Client: Which surface of the target does this minibinder cover?

Consultant: It lies across two helical stretches, their neighbouring loops and a little of the sheet in a bacterial bifunctional deaminase-reductase C-terminal domain-containing protein from Actinomycetota. All structures and binding changes here are computed, not measured.

Client: Here is the target sequence: MNRVTYYTACSLDGFLATEDDSLDWLFRQRIDEDGPMNHGAFMAGVGALVMGATTYGWVVDHGERTGEPWAYTVPTWVVTHRQFPPTENDVRFVSGSVDSWWSDVTASAGDREIWVVGGGDLAGQIADAGQLDRMLVQYAPVTLGAGRPLLPRLQDFALVDVVRNQDFVCAEYSVVR

And the 72-residue starting binder: GPPPDVEIELLRKRGRLRVVIVNPDLSSEARDFINRMIFLYFILGMKPETAARLLVAWFDEHGVKYRLTVYN

Computed backbone of the complex, before any changes:
Amino acid sequence: MNRVTYYTACSLDGFLATEDDSLDWLFRQRIDEDGPMNHGAFMAGVGALVMGATTYGWVVDHGERTGEPWAYTVPTWVVTHRQFPPTENDVRFVSGSVDSWWSDVTASAGDREIWVVGGGDLAGQIADAGQLDRMLVQYAPVTLGAGRPLLPRLQDFALVDVVRNQDFVCAEYSVVR
Amino acid sequence: GPPPDVEIELLRKRGRLRVVIVNPDLSSEARDFINRMIFLYFILGMKPETAARLLVAWFDEHGVKYRLTVYN
Repeated sequence: MNRVTYYTACSLDGFLATEDDSLDWLFRQRIDEDGPMNHGAFMAGVGALVMGATTYGWVVDHGERTGEPWAYTVPTWVVTHRQFPPTENDVRFVSGSVDSWWSDVTASAGDREIWVVGGGDLAGQIADAGQLDRMLVQYAPVTLGAGRPLLPRLQDFALVDVVRNQDFVCAEYSVVR
Repeated sequence: GPPPDVEIELLRKRGRLRVVIVNPDLSSEARDFINRMIFLYFILGMKPETAARLLVAWFDEHGVKYRLTVYN
């Protein structure tokens, strides 16, 4: 019923970030933010988010530094053993194997899409549990040579669609089980 | 005048934000901040005007020189 999508951007050679977690190679790229497979269009159909502790930590730190409110109104699942401060936002913490908490995630999403934000290892764990349906990736026109892999798994995909956005290749791949 | 540390381009009508680190000797603190802003903007979908405002505010506070070009 729910479609589970790993939606992210990476280098042309399949890295989310440099080995030291730098993303500056991405920020200097040209992209049409209203172009094909854009974030706004994707987010409109999303009923729940799933992310790791590093990603959530950046969001919490940003809010503390800026006072900028939490942008997401749907349930947000943070996979971590770490403790974080209480929040008024709909943030739910889980740990352990994907099988032990996945049904709660699907129940929270209603009939809407589940967005696996990342990183690659979390997406891989969800794929290992048989719960990942597709990958939606914006490939930047730059190689890194090494870094944090997009998906550190041997996983087969079928190409569903590919479209150009400036010098980005934007691709939808469905998981082959 | 001397070149900036960072160049920022904001295309308001199309909602595009582009940031280029010009100074190779930019502090690790500034690089970490920019890195977090990239993630929030590009991956988590923070609006480009919000990201630009936060970048400029932080750069002003921390003495980072920047050139902001706003296109309509």

What happens with R16->I/R36->E?

Consultant: Binder R16, on strand 2, rests against target I31, while R36, on helix 1, touches target W58 and forms a salt bridge with D61. The modelled interface improves greatly, and this mutant becomes the parent. I16 contacts target R30, I31, D32 and Q166. E36 keeps W58 and pairs with target R65, despite the nearby negative D61. Broader packing and the new charge pair may both help, but their effects can't be separated.

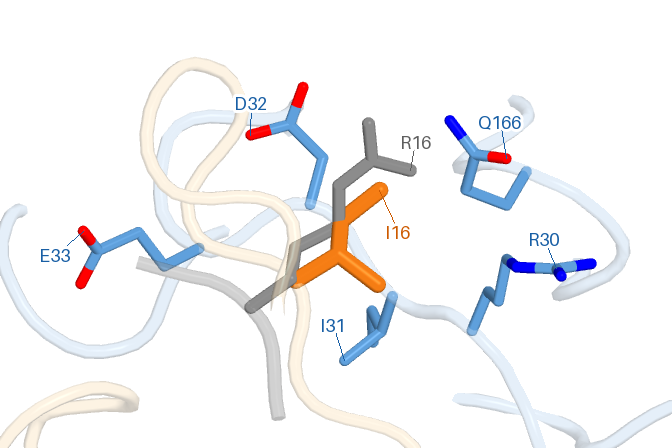
R16->I, with the old side chain gray, the new one orange, and target R30, I31, D32, E33 and Q166 blue. In every panel, a dashed line is a polar contact in that particular model; some don't hold up in repeat predictions, and the text doesn't count them.

Client: What about G45->Y?

Consultant: This binder loop glycine only grazes target H39 and Y72. Tyrosine is predicted to be strongly deleterious. It reaches target Y7, H39 and W115 and hydrogen-bonds to Q138, but binder I43 loses target A9. Accommodating the ring may disturb the neighbouring helix.

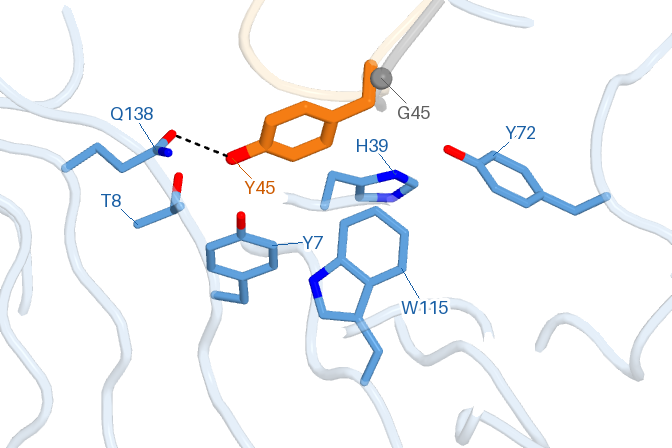
G45->Y with target Y7, H39, Y72, W115 and Q138.

Client: And E36->D?

Consultant: The parent's E36 lies against target W58, D61 and R65. The mutant underperforms badly in silico. Aspartate keeps the R65 salt bridge but loses the packing, suggesting that glutamate's extra methylene matters and charge alone is insufficient.

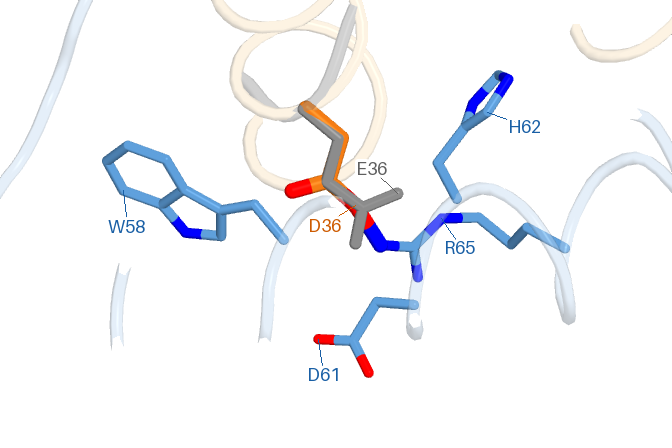
E36->D beside target W58, D61, H62 and R65.

Client: How does N35->V fare?

Consultant: N35, on binder helix 1, hydrogen-bonds to the target backbone at D21 and L23 and touches S22. By the model, the mutant is far less likely to bind. It has no reliable placement, plausibly because valine's side chain cannot make those hydrogen bonds.

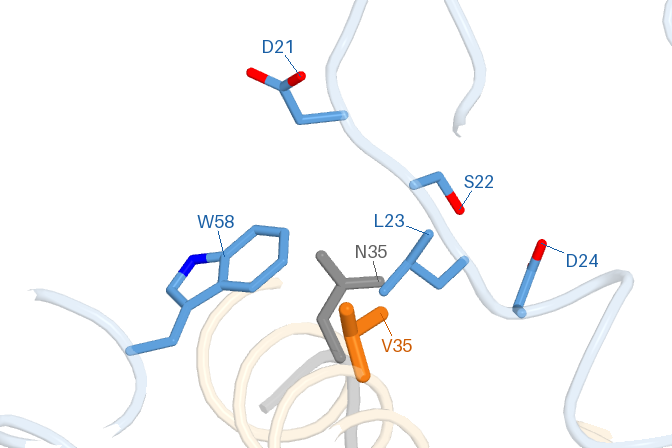
N35->V, laid onto the parent's pose, near target D21, S22, L23 and D24.

Client: What does R18->K/Y41->D do?

Consultant: Binder R18 hydrogen-bonds to the backbone of target R28 and lies along R30, and binder Y41 leans on target F27. The pair is predicted to diminish binding sharply, and the pose becomes uncertain. Lysine offers fewer hydrogen-bonding options, and aspartate puts charge beside a hydrophobic ring. Either could be responsible.

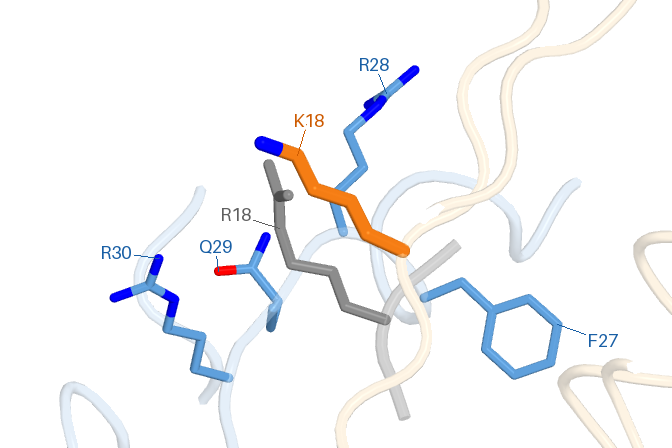
R18->K with target F27, R28, Q29 and R30.

Client: And R31->A/L55->P?

Consultant: Binder R31 just brushes target D24, while L55, on helix 2, contacts target F27. The modelled interface deteriorates severely, leaving no dependable pose. Proline could break the helix, though its effect isn't isolated from the alanine's.

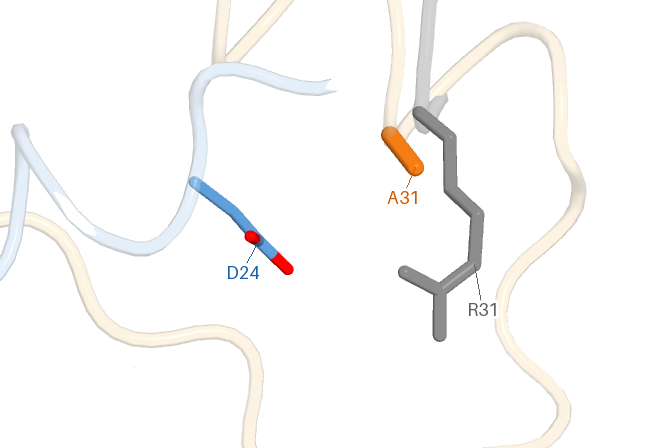
R31->A, laid onto the parent's pose, near target D24.

Client: What about L17->A?

Consultant: L17, on binder strand 2, also sits against target F27. This mutant underperforms in silico. Alanine hardly reaches F27 or Q29, so it probably leaves the ring less well covered.

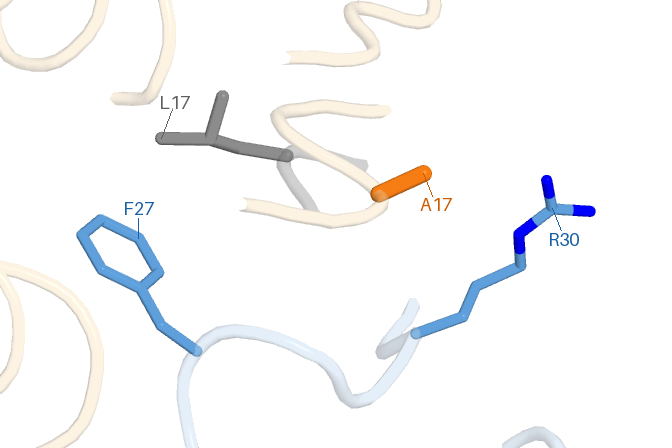
L17->A beside target F27 and R30.

Client: How about G45->Q?

Consultant: The parent's glycine skims target H39 and Y72. Glutamine is predicted to diminish binding greatly. It touches H39, but the backbone of binder L44 loses its hydrogen bond to that histidine, so a side chain here may distort the turn.

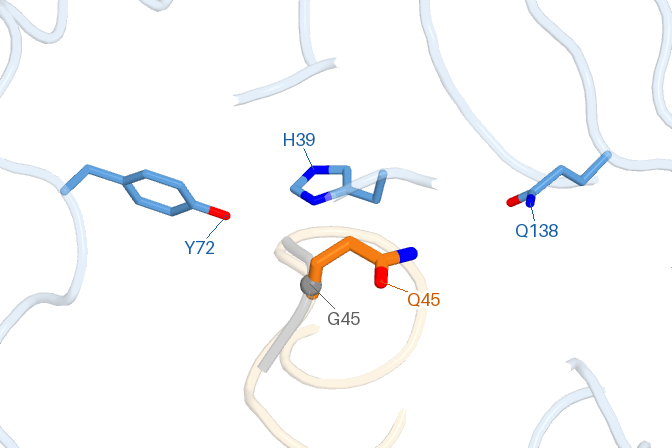
G45->Q near target H39, Y72 and Q138.

Client: What comes of E9->D/F39->H?

Consultant: E9, on binder strand 1, forms a salt bridge with target R30, and binder F39 nestles among target L23, T55 and W58. The combination is predicted to be highly deleterious, and no trustworthy pose emerges. Histidine may be too polar for that patch, or aspartate too short for the bridge, or both.

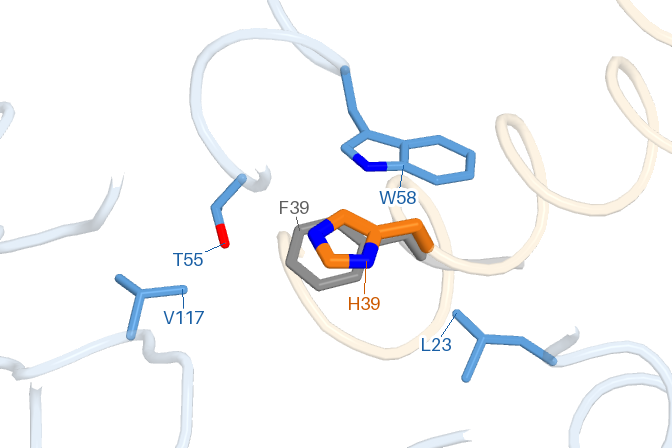
F39->H among target L23, T55, W58 and V117.

Client: And R14->Q?

Consultant: R14, in a binder loop, makes a salt bridge with target D32. The mutation is predicted to be neutral, and the parent stays. Glutamine only skims target D32 and E33, so the bridge seems dispensable.

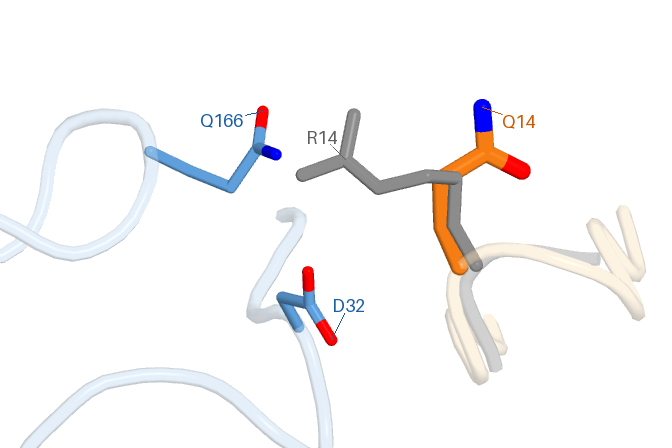
R14->Q near target D32 and Q166.

Client: What about R14->V/R53->Y?

Consultant: Binder R14 pairs with target D32, and R53, on helix 2, with target E68. The modelled interface deteriorates. Neither new residue holds a steady contact. Binder G15 also loses its backbone hydrogen bond to target E33, and I16 loses target D32 and Q166. That loosening of strand 2 may be the cost, but neither mutation can be singled out.

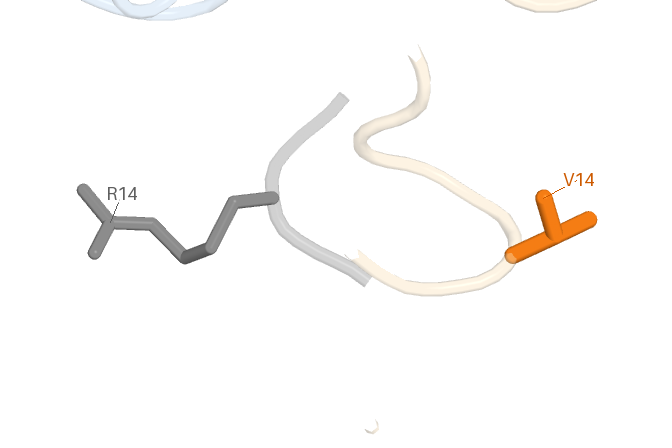
R14->V, with the parent laid onto the new pose and no target residue close enough to draw.

Client: How does G45->S do?

Consultant: Again the glycine makes only glancing contact with target H39 and Y72. The mutant is much less likely to bind, by the model, and cannot be placed reliably. Since small and large replacements all suffer, the loop probably needs a backbone shape that glycine adopts most easily.

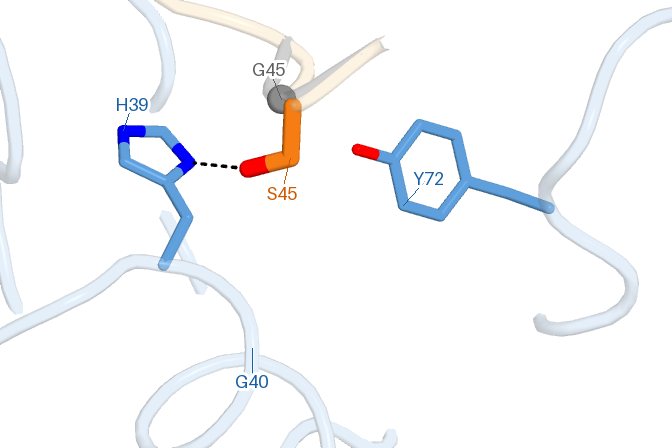
G45->S beside target H39, G40 and Y72.

Client: And L40->M?

Consultant: L40, on binder helix 1, touches target H62. Methionine is predicted to boost binding, and this mutant becomes the parent. M40 keeps H62 and adds target V59, while binder E36 gains packing and a hydrogen bond to the H62 backbone. The longer, flexible chain likely fits this target helix better.

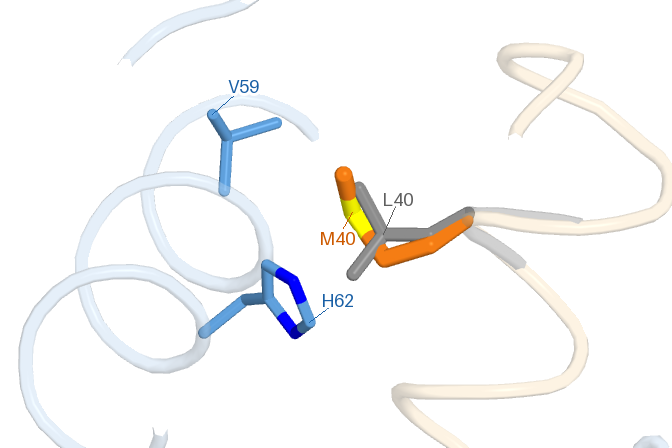
L40->M with target V59 and H62.

Client: What does R14->S do?

Consultant: In this parent, R14 pairs with target D32 and shares a backbone hydrogen bond with target E33. The mutant performs about equally in silico and isn't kept. Serine scarcely contacts either, and binder E9 loses its bridge to target R30, suggesting that these charge pairs contribute little.

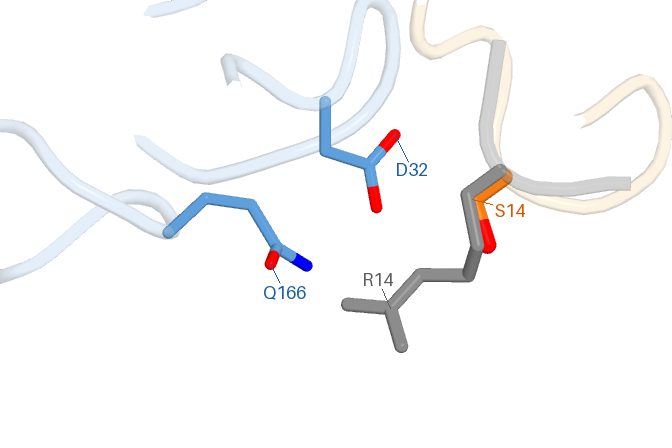
R14->S near target D32 and Q166.

Client: What about M46->T/L54->E?

Consultant: Binder loop residue M46 touches target H62, and L54, on helix 2, touches target T66 and E68. The pair is predicted to be neutral, so the parent stands. T46 makes no lasting contact, while E54 hydrogen-bonds to H62 but sits near the like-charged E68, which loses its bridge to binder R53. Gains and losses may cancel.

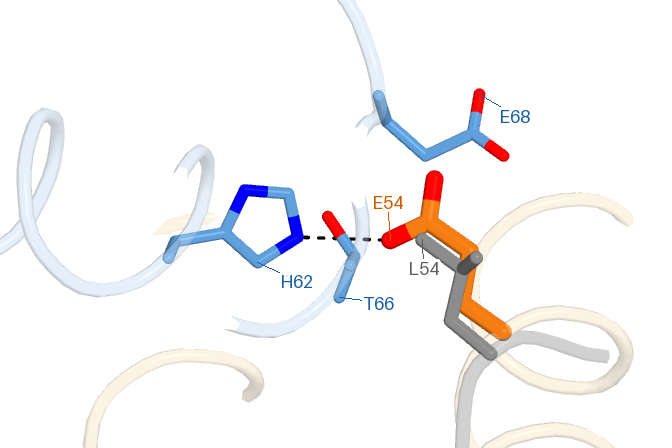
L54->E beside target H62, T66 and E68.

Client: And I38->A?

Consultant: I38, on binder helix 1, presses against target L23, L26 and F27. The mutant far outperforms the parent in silico and replaces it. Alanine still touches L23 and F27, binder N35 gains a hydrogen bond to the backbone of target D24, and E36 gains packing on target W58, although strand 2 loses some contacts with target R28. The smaller side chain may let the helix seat more comfortably.

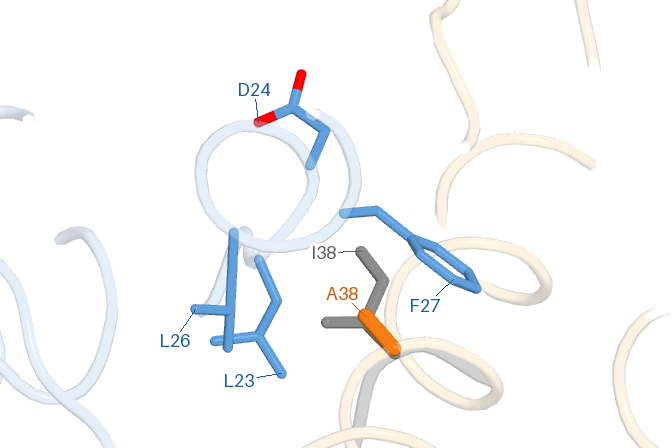
I38->A among target L23, D24, L26 and F27.

Client: How does Y41->I fare?

Consultant: Binder Y41, on the same helix, rests on target F27. The modelled interface deteriorates greatly. Isoleucine still touches F27, but binder N35 and E36 lose target W58, and G15 loses its hydrogen bond to target E33. A branched side chain may shift the helix, though the local contacts don't explain so large a drop.

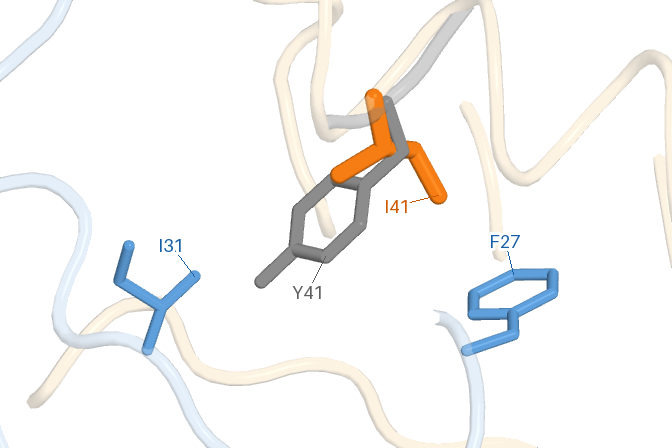
Y41->I near target F27 and I31.

Client: Which design is best overall?

Consultant: The one carrying R16->I/R36->E/I38->A/L40->M, which far outperforms the start in silico and has a confidently predicted interface.

Its sequence is: GPPPDVEIELLRKRGILRVVIVNPDLSSEARDFINEMAFMYFILGMKPETAARLLVAWFDEHGVKYRLTVYN

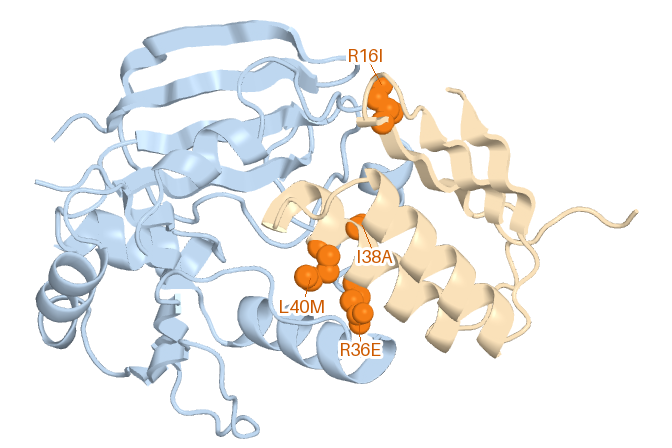
The final complex, with the target pale blue, the binder pale orange and the side chains that differ from the start as orange spheres.

Client: So what does this target want from a binder?

Consultant: The predictions favor a hydrophobic enclosure around target F27, including leucine at binder position 17, tyrosine at 41 and a small alanine at 38. Along helix 1, they favor asparagine at 35 to hydrogen-bond to the target backbone, glutamate at 36 to reach target W58 and R65, and methionine at 40 against target H62, followed by glycine at 45 in the loop. Binder I16, R18, F39 and L55 look worth keeping, though the evidence comes only from paired mutations. Position 14 tolerates glutamine or serine, and 46 and 54 tolerate a joint polar swap.

They disfavor replacing binder G45, shortening 17 or 36, putting valine at 35 or isoleucine at 41, and probably placing proline in helix 2 or charge against target F27. Fit appears to count for more than added bulk or an extra salt bridge.